The target is the iron-sulfur subunit of the cytochrome b6-f complex from Reichenbachiella, or possibly one domain of it. The binding site is formed mostly by loops and short strands in the C-terminal half of the chain. Every structure and every effect on binding described here comes from computation, not from measurement.

Target sequence: MVCLGAIAGGSVLSSCAKVYYAQYSVENNSIKIAKSEFEERSAVVVKDDRLPAPIYLLKEDESYSAVLMLCTHKECEVAPFGQELHCPCHGSEFTNKGKVLTGPAEEDLKKFKVTTNDTFIFIA

Starting minibinder, 66 residues: QSPEERAARYMEIMGEGFKENREKYKEFKKKNPDTKENKEELDRIFEKNAAKLRQKLKEEGLPVPP

Structure prediction before any mutation:
Amino acid sequence: MVCLGAIAGGSVLSSCAKVYYAQYSVENNSIKIAKSEFEERSAVVVKDDRLPAPIYLLKEDESYSAVLMLCTHKECEVAPFGQELHCPCHGSEFTNKGKVLTGPAEEDLKKFKVTTNDTFIFIA
Amino acid sequence: QSPEERAARYMEIMGEGFKENREKYKEFKKKNPDTKENKEELDRIFEKNAAKLRQKLKEEGLPVPP
């Protein structure tokens, strides 16, 4: 577990809350992540400076979901909190698959297409 | 305070704030139809709660969300 956001401005202390940042590469404009990243955890965060916010990649059984961690209310970055994703700015709540639960946000988080082969996960 | 203790305190404060927001959201939606005026009132309620939460974080020297 790495506290990569602990020094940057903003929510320094919340970045020490057991968030795993996945190793990834980019291939054909898709983010490519090894399935081995999920050997000890069910969720990883992909941080790429070309995106307006990180991607939350969740594994459930044999499937994966990927959502943009950008709150649909006022575009604050959401963070894992319990089994959900919470916006620290105004308290919007989303499922860990990005479905809105509690306003003021009214729309689900942006979803990405996820495909896999035996070894890799591709997010587009 | 250690970094771990500060992180735990931050999460405690944020958790209390989320619980309060959730309760106010449910109560408001139960009593108020989903009109444009009521959506604006809900925004004002959440902005006020967010400001209160930011102030509490500032007073304890913890990171303040935008």

Each round makes one or more swaps in the binder and compares the result with the parent sequence, the best design up to that point.

## Round 1: Pro3, Phe18 and Pro65

Together, p.Pro3Asp, p.Phe18Trp and p.Pro65Val rank lower than the parent sequence, which is kept. In the binder's first helix, Pro3 has no lasting target contact, while Phe18 lies against target Phe81, His86, Cys87, Pro88 and Gly91. Pro65, in the binder's tail, touches target Pro88. The variant cannot be placed reliably on the target, and no single swap can be blamed.

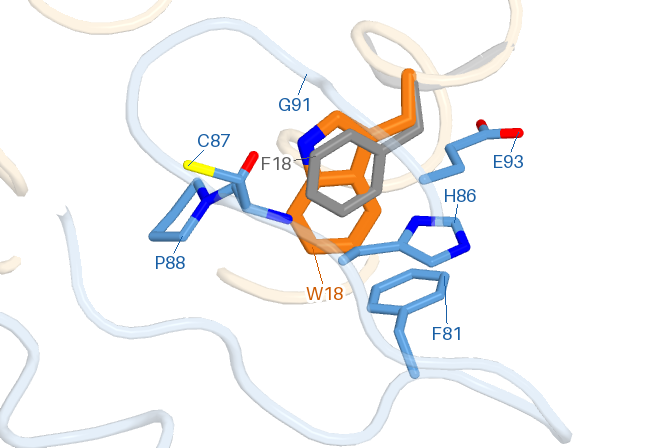
The p.Phe18Trp swap overlaid on the parent pose near target Phe81, His86 and Pro88, with the old side chain gray, the new one orange and target residues blue. The close-ups each come from a single predicted structure, whose polar contacts are dashed; a bond that most other predictions lack is treated as absent in the text.

## Round 2: Glu47

The p.Glu47Asp swap is predicted to diminish binding and is dropped. Glu47, in the binder's second helix, hydrogen-bonds to target His90, whereas the variant has no trustworthy pose. Aspartate keeps the charge but is one methylene shorter, so it may not reach the histidine.

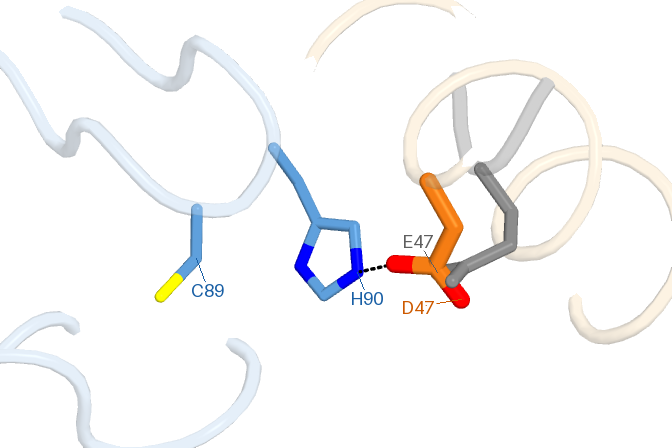
The p.Glu47Asp swap beside target Cys89 and His90.

## Round 3: Pro66

With p.Pro66Leu, the design scores below the parent sequence and is discarded. The binder's last residue rests on target Cys89 as proline, but with leucine the docking becomes uncertain. Both are nonpolar, which suggests that the compact, rigid ring is what suits this spot.

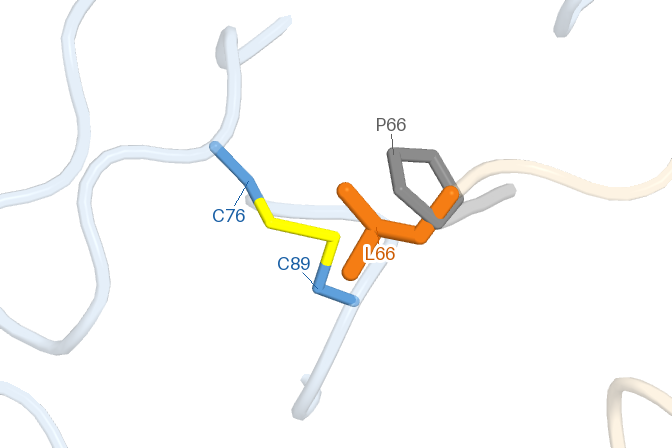
The p.Pro66Leu swap overlaid on the parent pose near target Cys76 and Cys89.

## Round 4: Tyr10, Phe18 and Pro65

The combination of p.Tyr10Val, p.Phe18Glu and p.Pro65Leu ranks far lower and is not retained. Tyr10, in the first helix, has no persistent target contact, but the other swaps alter residues that meet target Pro88. No dependable pose emerges. Burying a carboxylate in place of the Phe18 ring could be costly, although its effect cannot be separated from the others.

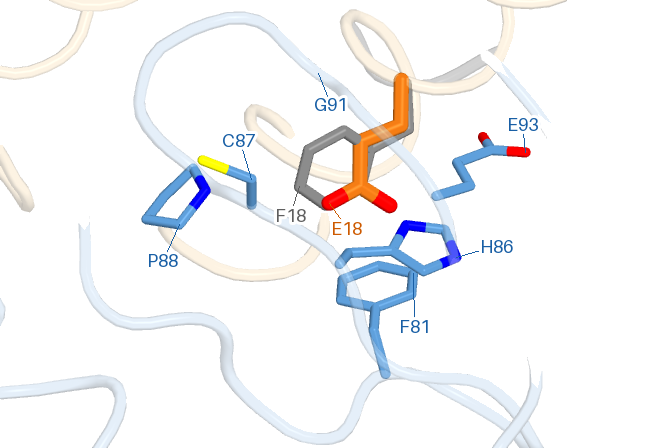
The p.Phe18Glu swap overlaid on the parent pose near target Phe81, His86 and Pro88.

## Round 5: Ala50

The p.Ala50Ile variant is inferior by the score, so the parent sequence stands. Ala50, in the second helix, only grazes target Cys89 and His90. With isoleucine the placement is unreliable, perhaps because the gap holds a methyl group but not a branched side chain.

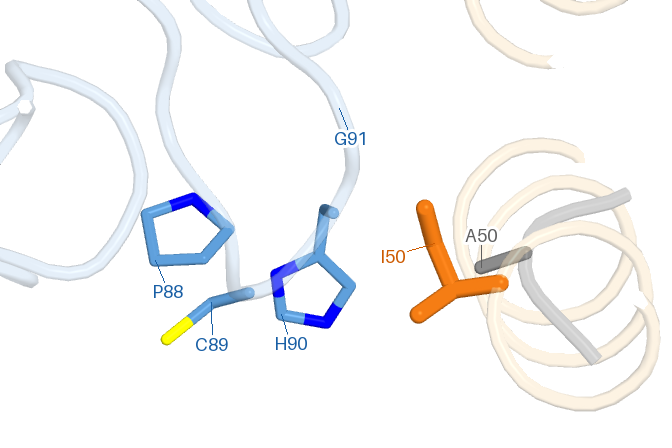
The p.Ala50Ile swap near target Pro88, Cys89, His90 and Gly91.

## Round 6: Phe18

On its own, p.Phe18Trp scores below the parent sequence and is set aside. Phenylalanine fits against the target patch around Phe81, His86 and Pro88, while tryptophan gives no convincing pose. Aromatic character alone seems insufficient, and the larger indole may fit poorly. This swap could account for round 1, though its companions there may also have contributed.

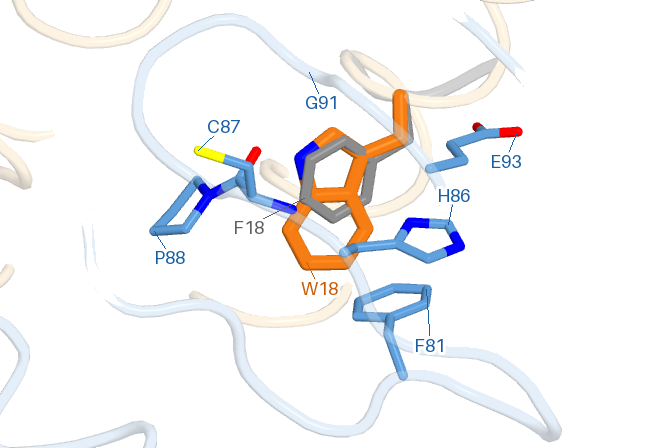
The lone p.Phe18Trp swap overlaid on the parent pose near target Phe81, His86 and Pro88.

## Round 7: Met11

The p.Met11Lys swap is predicted to boost binding, and the variant becomes the parent sequence. Like methionine, lysine leans from the first helix onto target Phe81. Its hydrocarbon stem can presumably cover the ring while its charged tip stays in water. The pose also shifts, bringing binder Ala7 against target Cys3, so the gain may lie partly in the new placement.

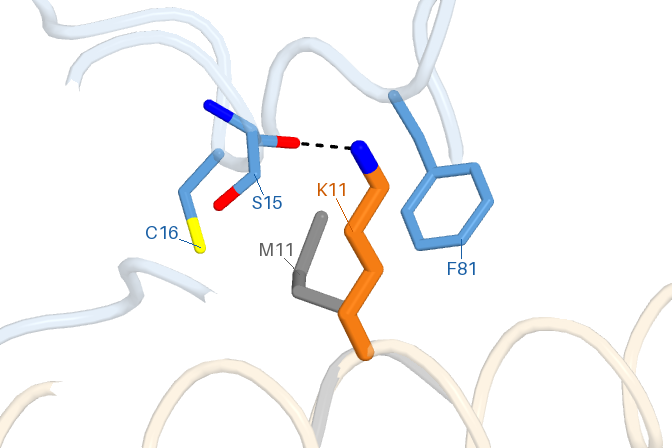
The p.Met11Lys swap near target Ser15, Cys16 and Phe81, with the old binder overlaid on the new pose.

## Round 8: Pro63

After p.Pro63Trp, the design ranks far lower and is abandoned. Pro63 sits in the binder's tail without a stable target contact, yet the variant has no credible pose. Contacts do not explain this, but the proline may shape the tail that presents Pro65 and Pro66.

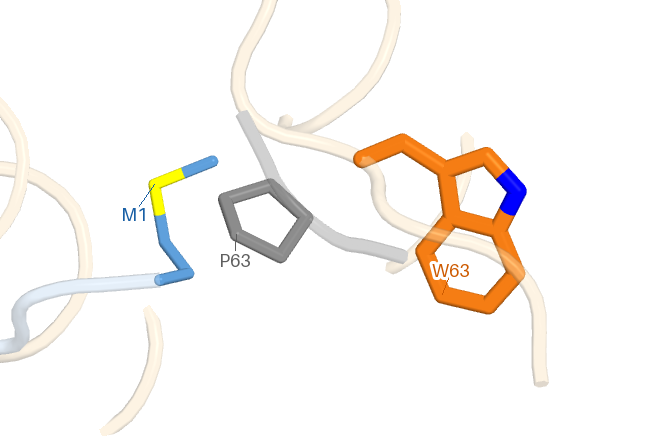
The p.Pro63Trp swap overlaid on the parent pose, with target Met1 drawn.

## Round 9: Pro65

The p.Pro65Lys swap is predicted to diminish binding sharply and is not kept. It replaces a ring resting on target Pro88 with a flexible, charged chain, and the binder's position becomes doubtful. The valine and leucine variants also fared poorly, albeit with other swaps present, so losing proline's shape may matter more than gaining charge.

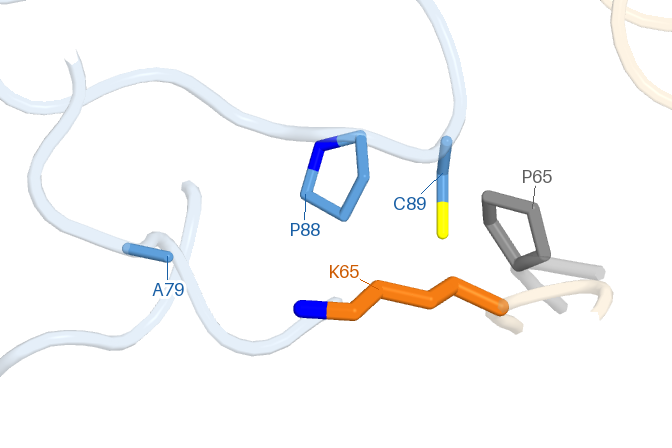
The p.Pro65Lys swap overlaid on the parent pose near target Ala79, Pro88 and Cys89.

## Round 10: Tyr25, Asp43 and Lys48

A design carrying p.Tyr25Trp, p.Asp43Glu and p.Lys48Glu is superior by the score, and all three swaps go forward. In the first helix, Trp25 covers target Thr102 and Gly103, as tyrosine did. In the second, Asp43 only brushes target His73 and Pro104 in the parent pose, whereas the longer Glu43 hydrogen-bonds to His73 and lies against it. Position 48 makes no consistent contact either way. Elsewhere, binder Tyr10 now meets target Val12. Glutamate's reach is a plausible contributor, but no swap is isolated.

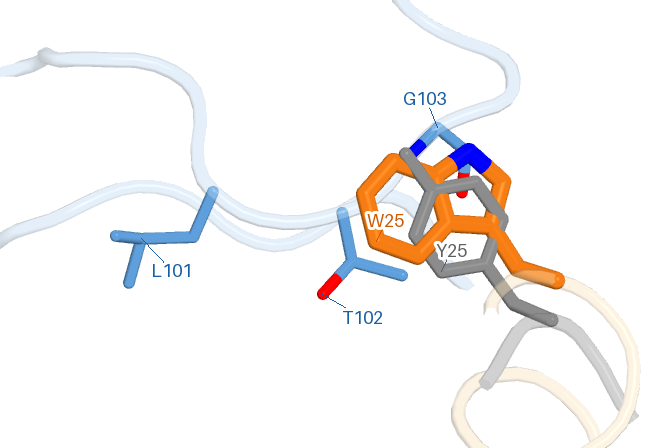
The p.Tyr25Trp swap beside target Leu101, Thr102 and Gly103.

## Round 11: Lys39

With p.Lys39Tyr, the design scores above the parent sequence and replaces it. This second-helix position gives up a salt bridge to target Glu106, and the tyrosine merely skims target His73. However, binder Trp25 now also contacts target Pro104 and Glu106, and binder Thr35 hydrogen-bonds to Glu106. These neighbouring gains may outweigh the salt bridge, since exposed ion pairs often contribute little.

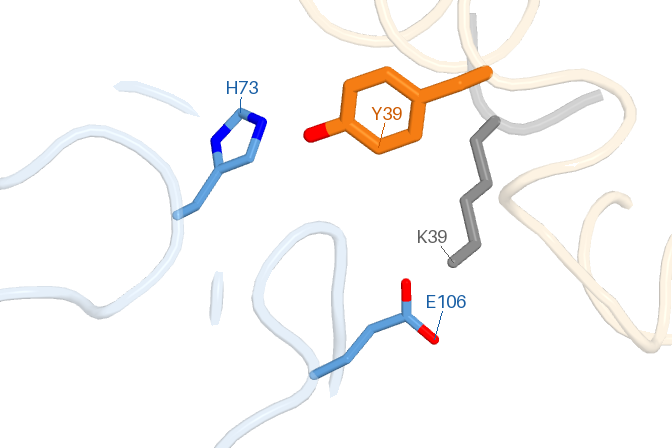
The p.Lys39Tyr swap near target His73 and Glu106.

## Round 12: Pro3

The p.Pro3Ile variant ranks about level with the parent sequence and is not adopted. Neither residue engages the target steadily from the start of the first helix, so the added hydrophobic surface apparently finds no partner.

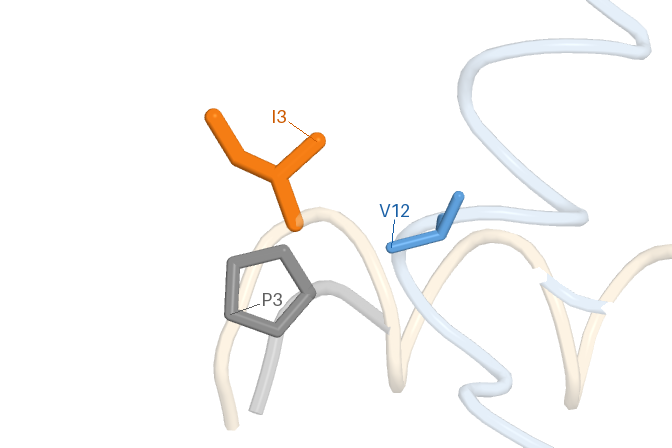
The p.Pro3Ile swap, with target Val12 drawn.

## Round 13: Glu4

The p.Glu4Asn swap leaves predicted binding essentially unchanged, and the parent sequence stays. Neither side chain holds a target contact, which probably explains why removing this first-helix charge matters so little.

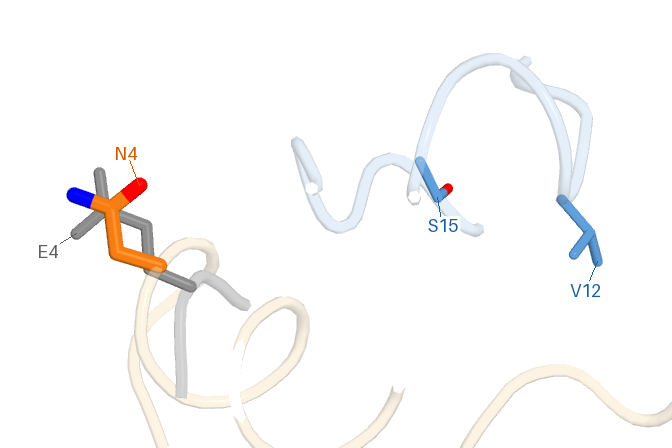
The p.Glu4Asn swap, with target Val12 and Ser15 drawn.

## Round 14: Lys29

The p.Lys29Asn variant scores far below the parent sequence and is dropped. Lys29, late in the first helix, makes only a glancing contact with target Glu106, which asparagine loses. Binder Trp25 also lets go of target Pro104 and Glu106, and binder Arg22 of target Thr102. The long, positive lysine may organize this edge of the interface, while asparagine is shorter, neutral and less suited to a helix.

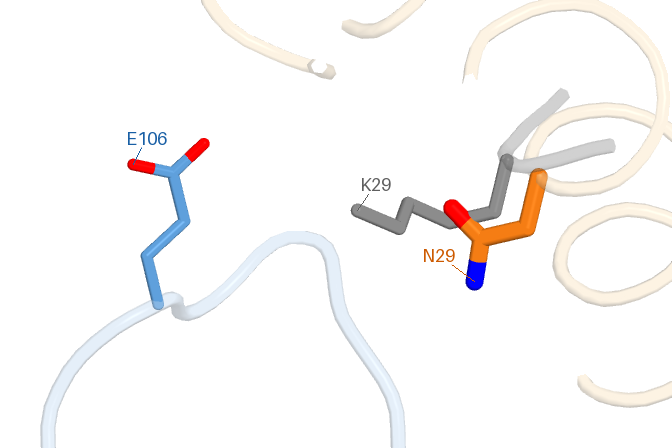
The p.Lys29Asn swap, with target Glu106 drawn.

## Round 15: Phe46

With p.Phe46Met, the design is far inferior by the score and is not carried forward. From the second helix, phenylalanine sits on target Pro104, and methionine reaches both Pro104 and His90. The pose moves, giving binder Arg22 a salt bridge to target Glu84, and binder Tyr39 packing and a backbone hydrogen bond with target Pro104. But binder Met14 loses target Pro88, and Phe18 loses Cys87 and Pro88. The rigid ring may hold the binder in register, and the new contacts seem not to repay the central packing lost.

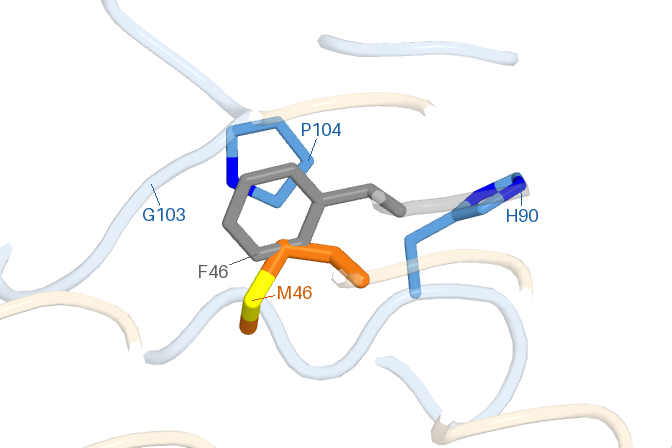
The p.Phe46Met swap near target His90, Gly103 and Pro104.

## Round 16: Ala50

The p.Ala50Leu swap is predicted to diminish binding greatly, so the parent sequence is retained. Alanine lightly touches target Cys89 and His90, while leucine, like isoleucine, leaves the pose unresolved. Leucine suits helices well, so crowding is the likelier explanation for both results.

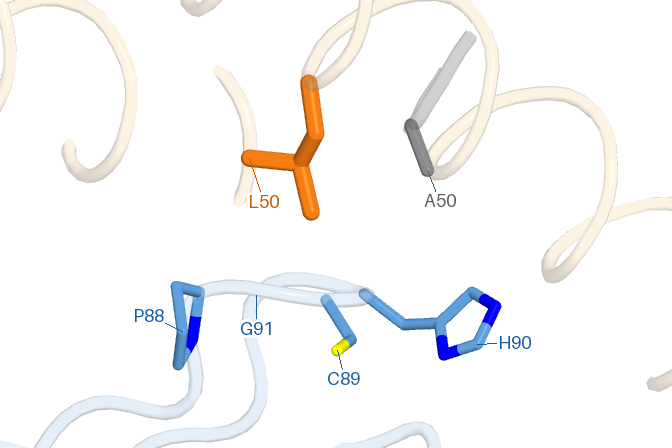
The p.Ala50Leu swap near target Pro88, Cys89, His90 and Gly91.

## The resulting design

The best design comes from round 11 and carries p.Met11Lys, p.Tyr25Trp, p.Lys39Tyr, p.Asp43Glu and p.Lys48Glu. It ranks far higher than the start, and its interface is predicted with confidence.

Final sequence: QSPEERAARYKEIMGEGFKENREKWKEFKKKNPDTKENYEELERIFEENAAKLRQKLKEEGLPVPP

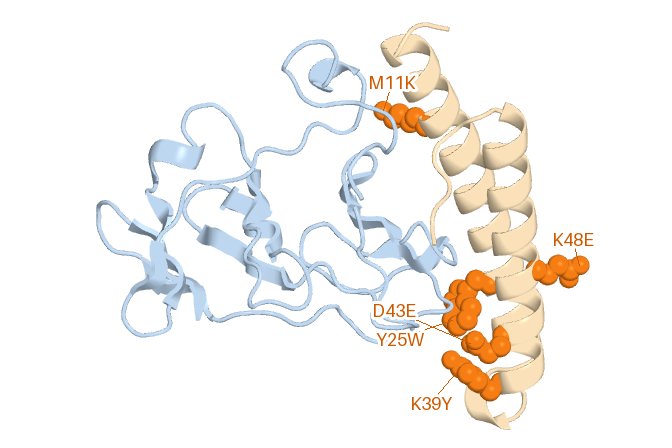
The whole final complex, with the target pale blue, the binder pale orange and side chains that differ from the start as orange spheres.

## What this target wants

The predictions favor close-fitting packing around the target's His86 to Gly91 segment. That means phenylalanine at binder position 18, supported by Met14, with Pro65 and Pro66 on target Pro88 and Cys89, and a small residue at 50. Lysine is preferred to methionine at 11, against target Phe81. On the neighbouring target loop, binder Phe46 covers Pro104, and Trp25 spans Thr102 to Pro104 and Glu106. Lys29 and Tyr39 appear to help indirectly.

The modelled polar contacts favor long side chains. Binder Glu47 reaches target His90, Glu43 meets His73 and Lys74, and Arg22 pairs with Glu93. Binder Asn21 hydrogen-bonds to the target backbone at Gly91 and Gly103, and Thr35 to the target's Glu106. Trp25 and Glu43 were introduced together with Glu48, so their separate value is uncertain.

The predictions argue against enlarging Phe18 or Ala50, shortening Glu47 or Lys29, trading the Phe46 ring for a flexible chain, and replacing the prolines at 63, 65 and 66. Positions 3 and 4 seem to offer little to gain.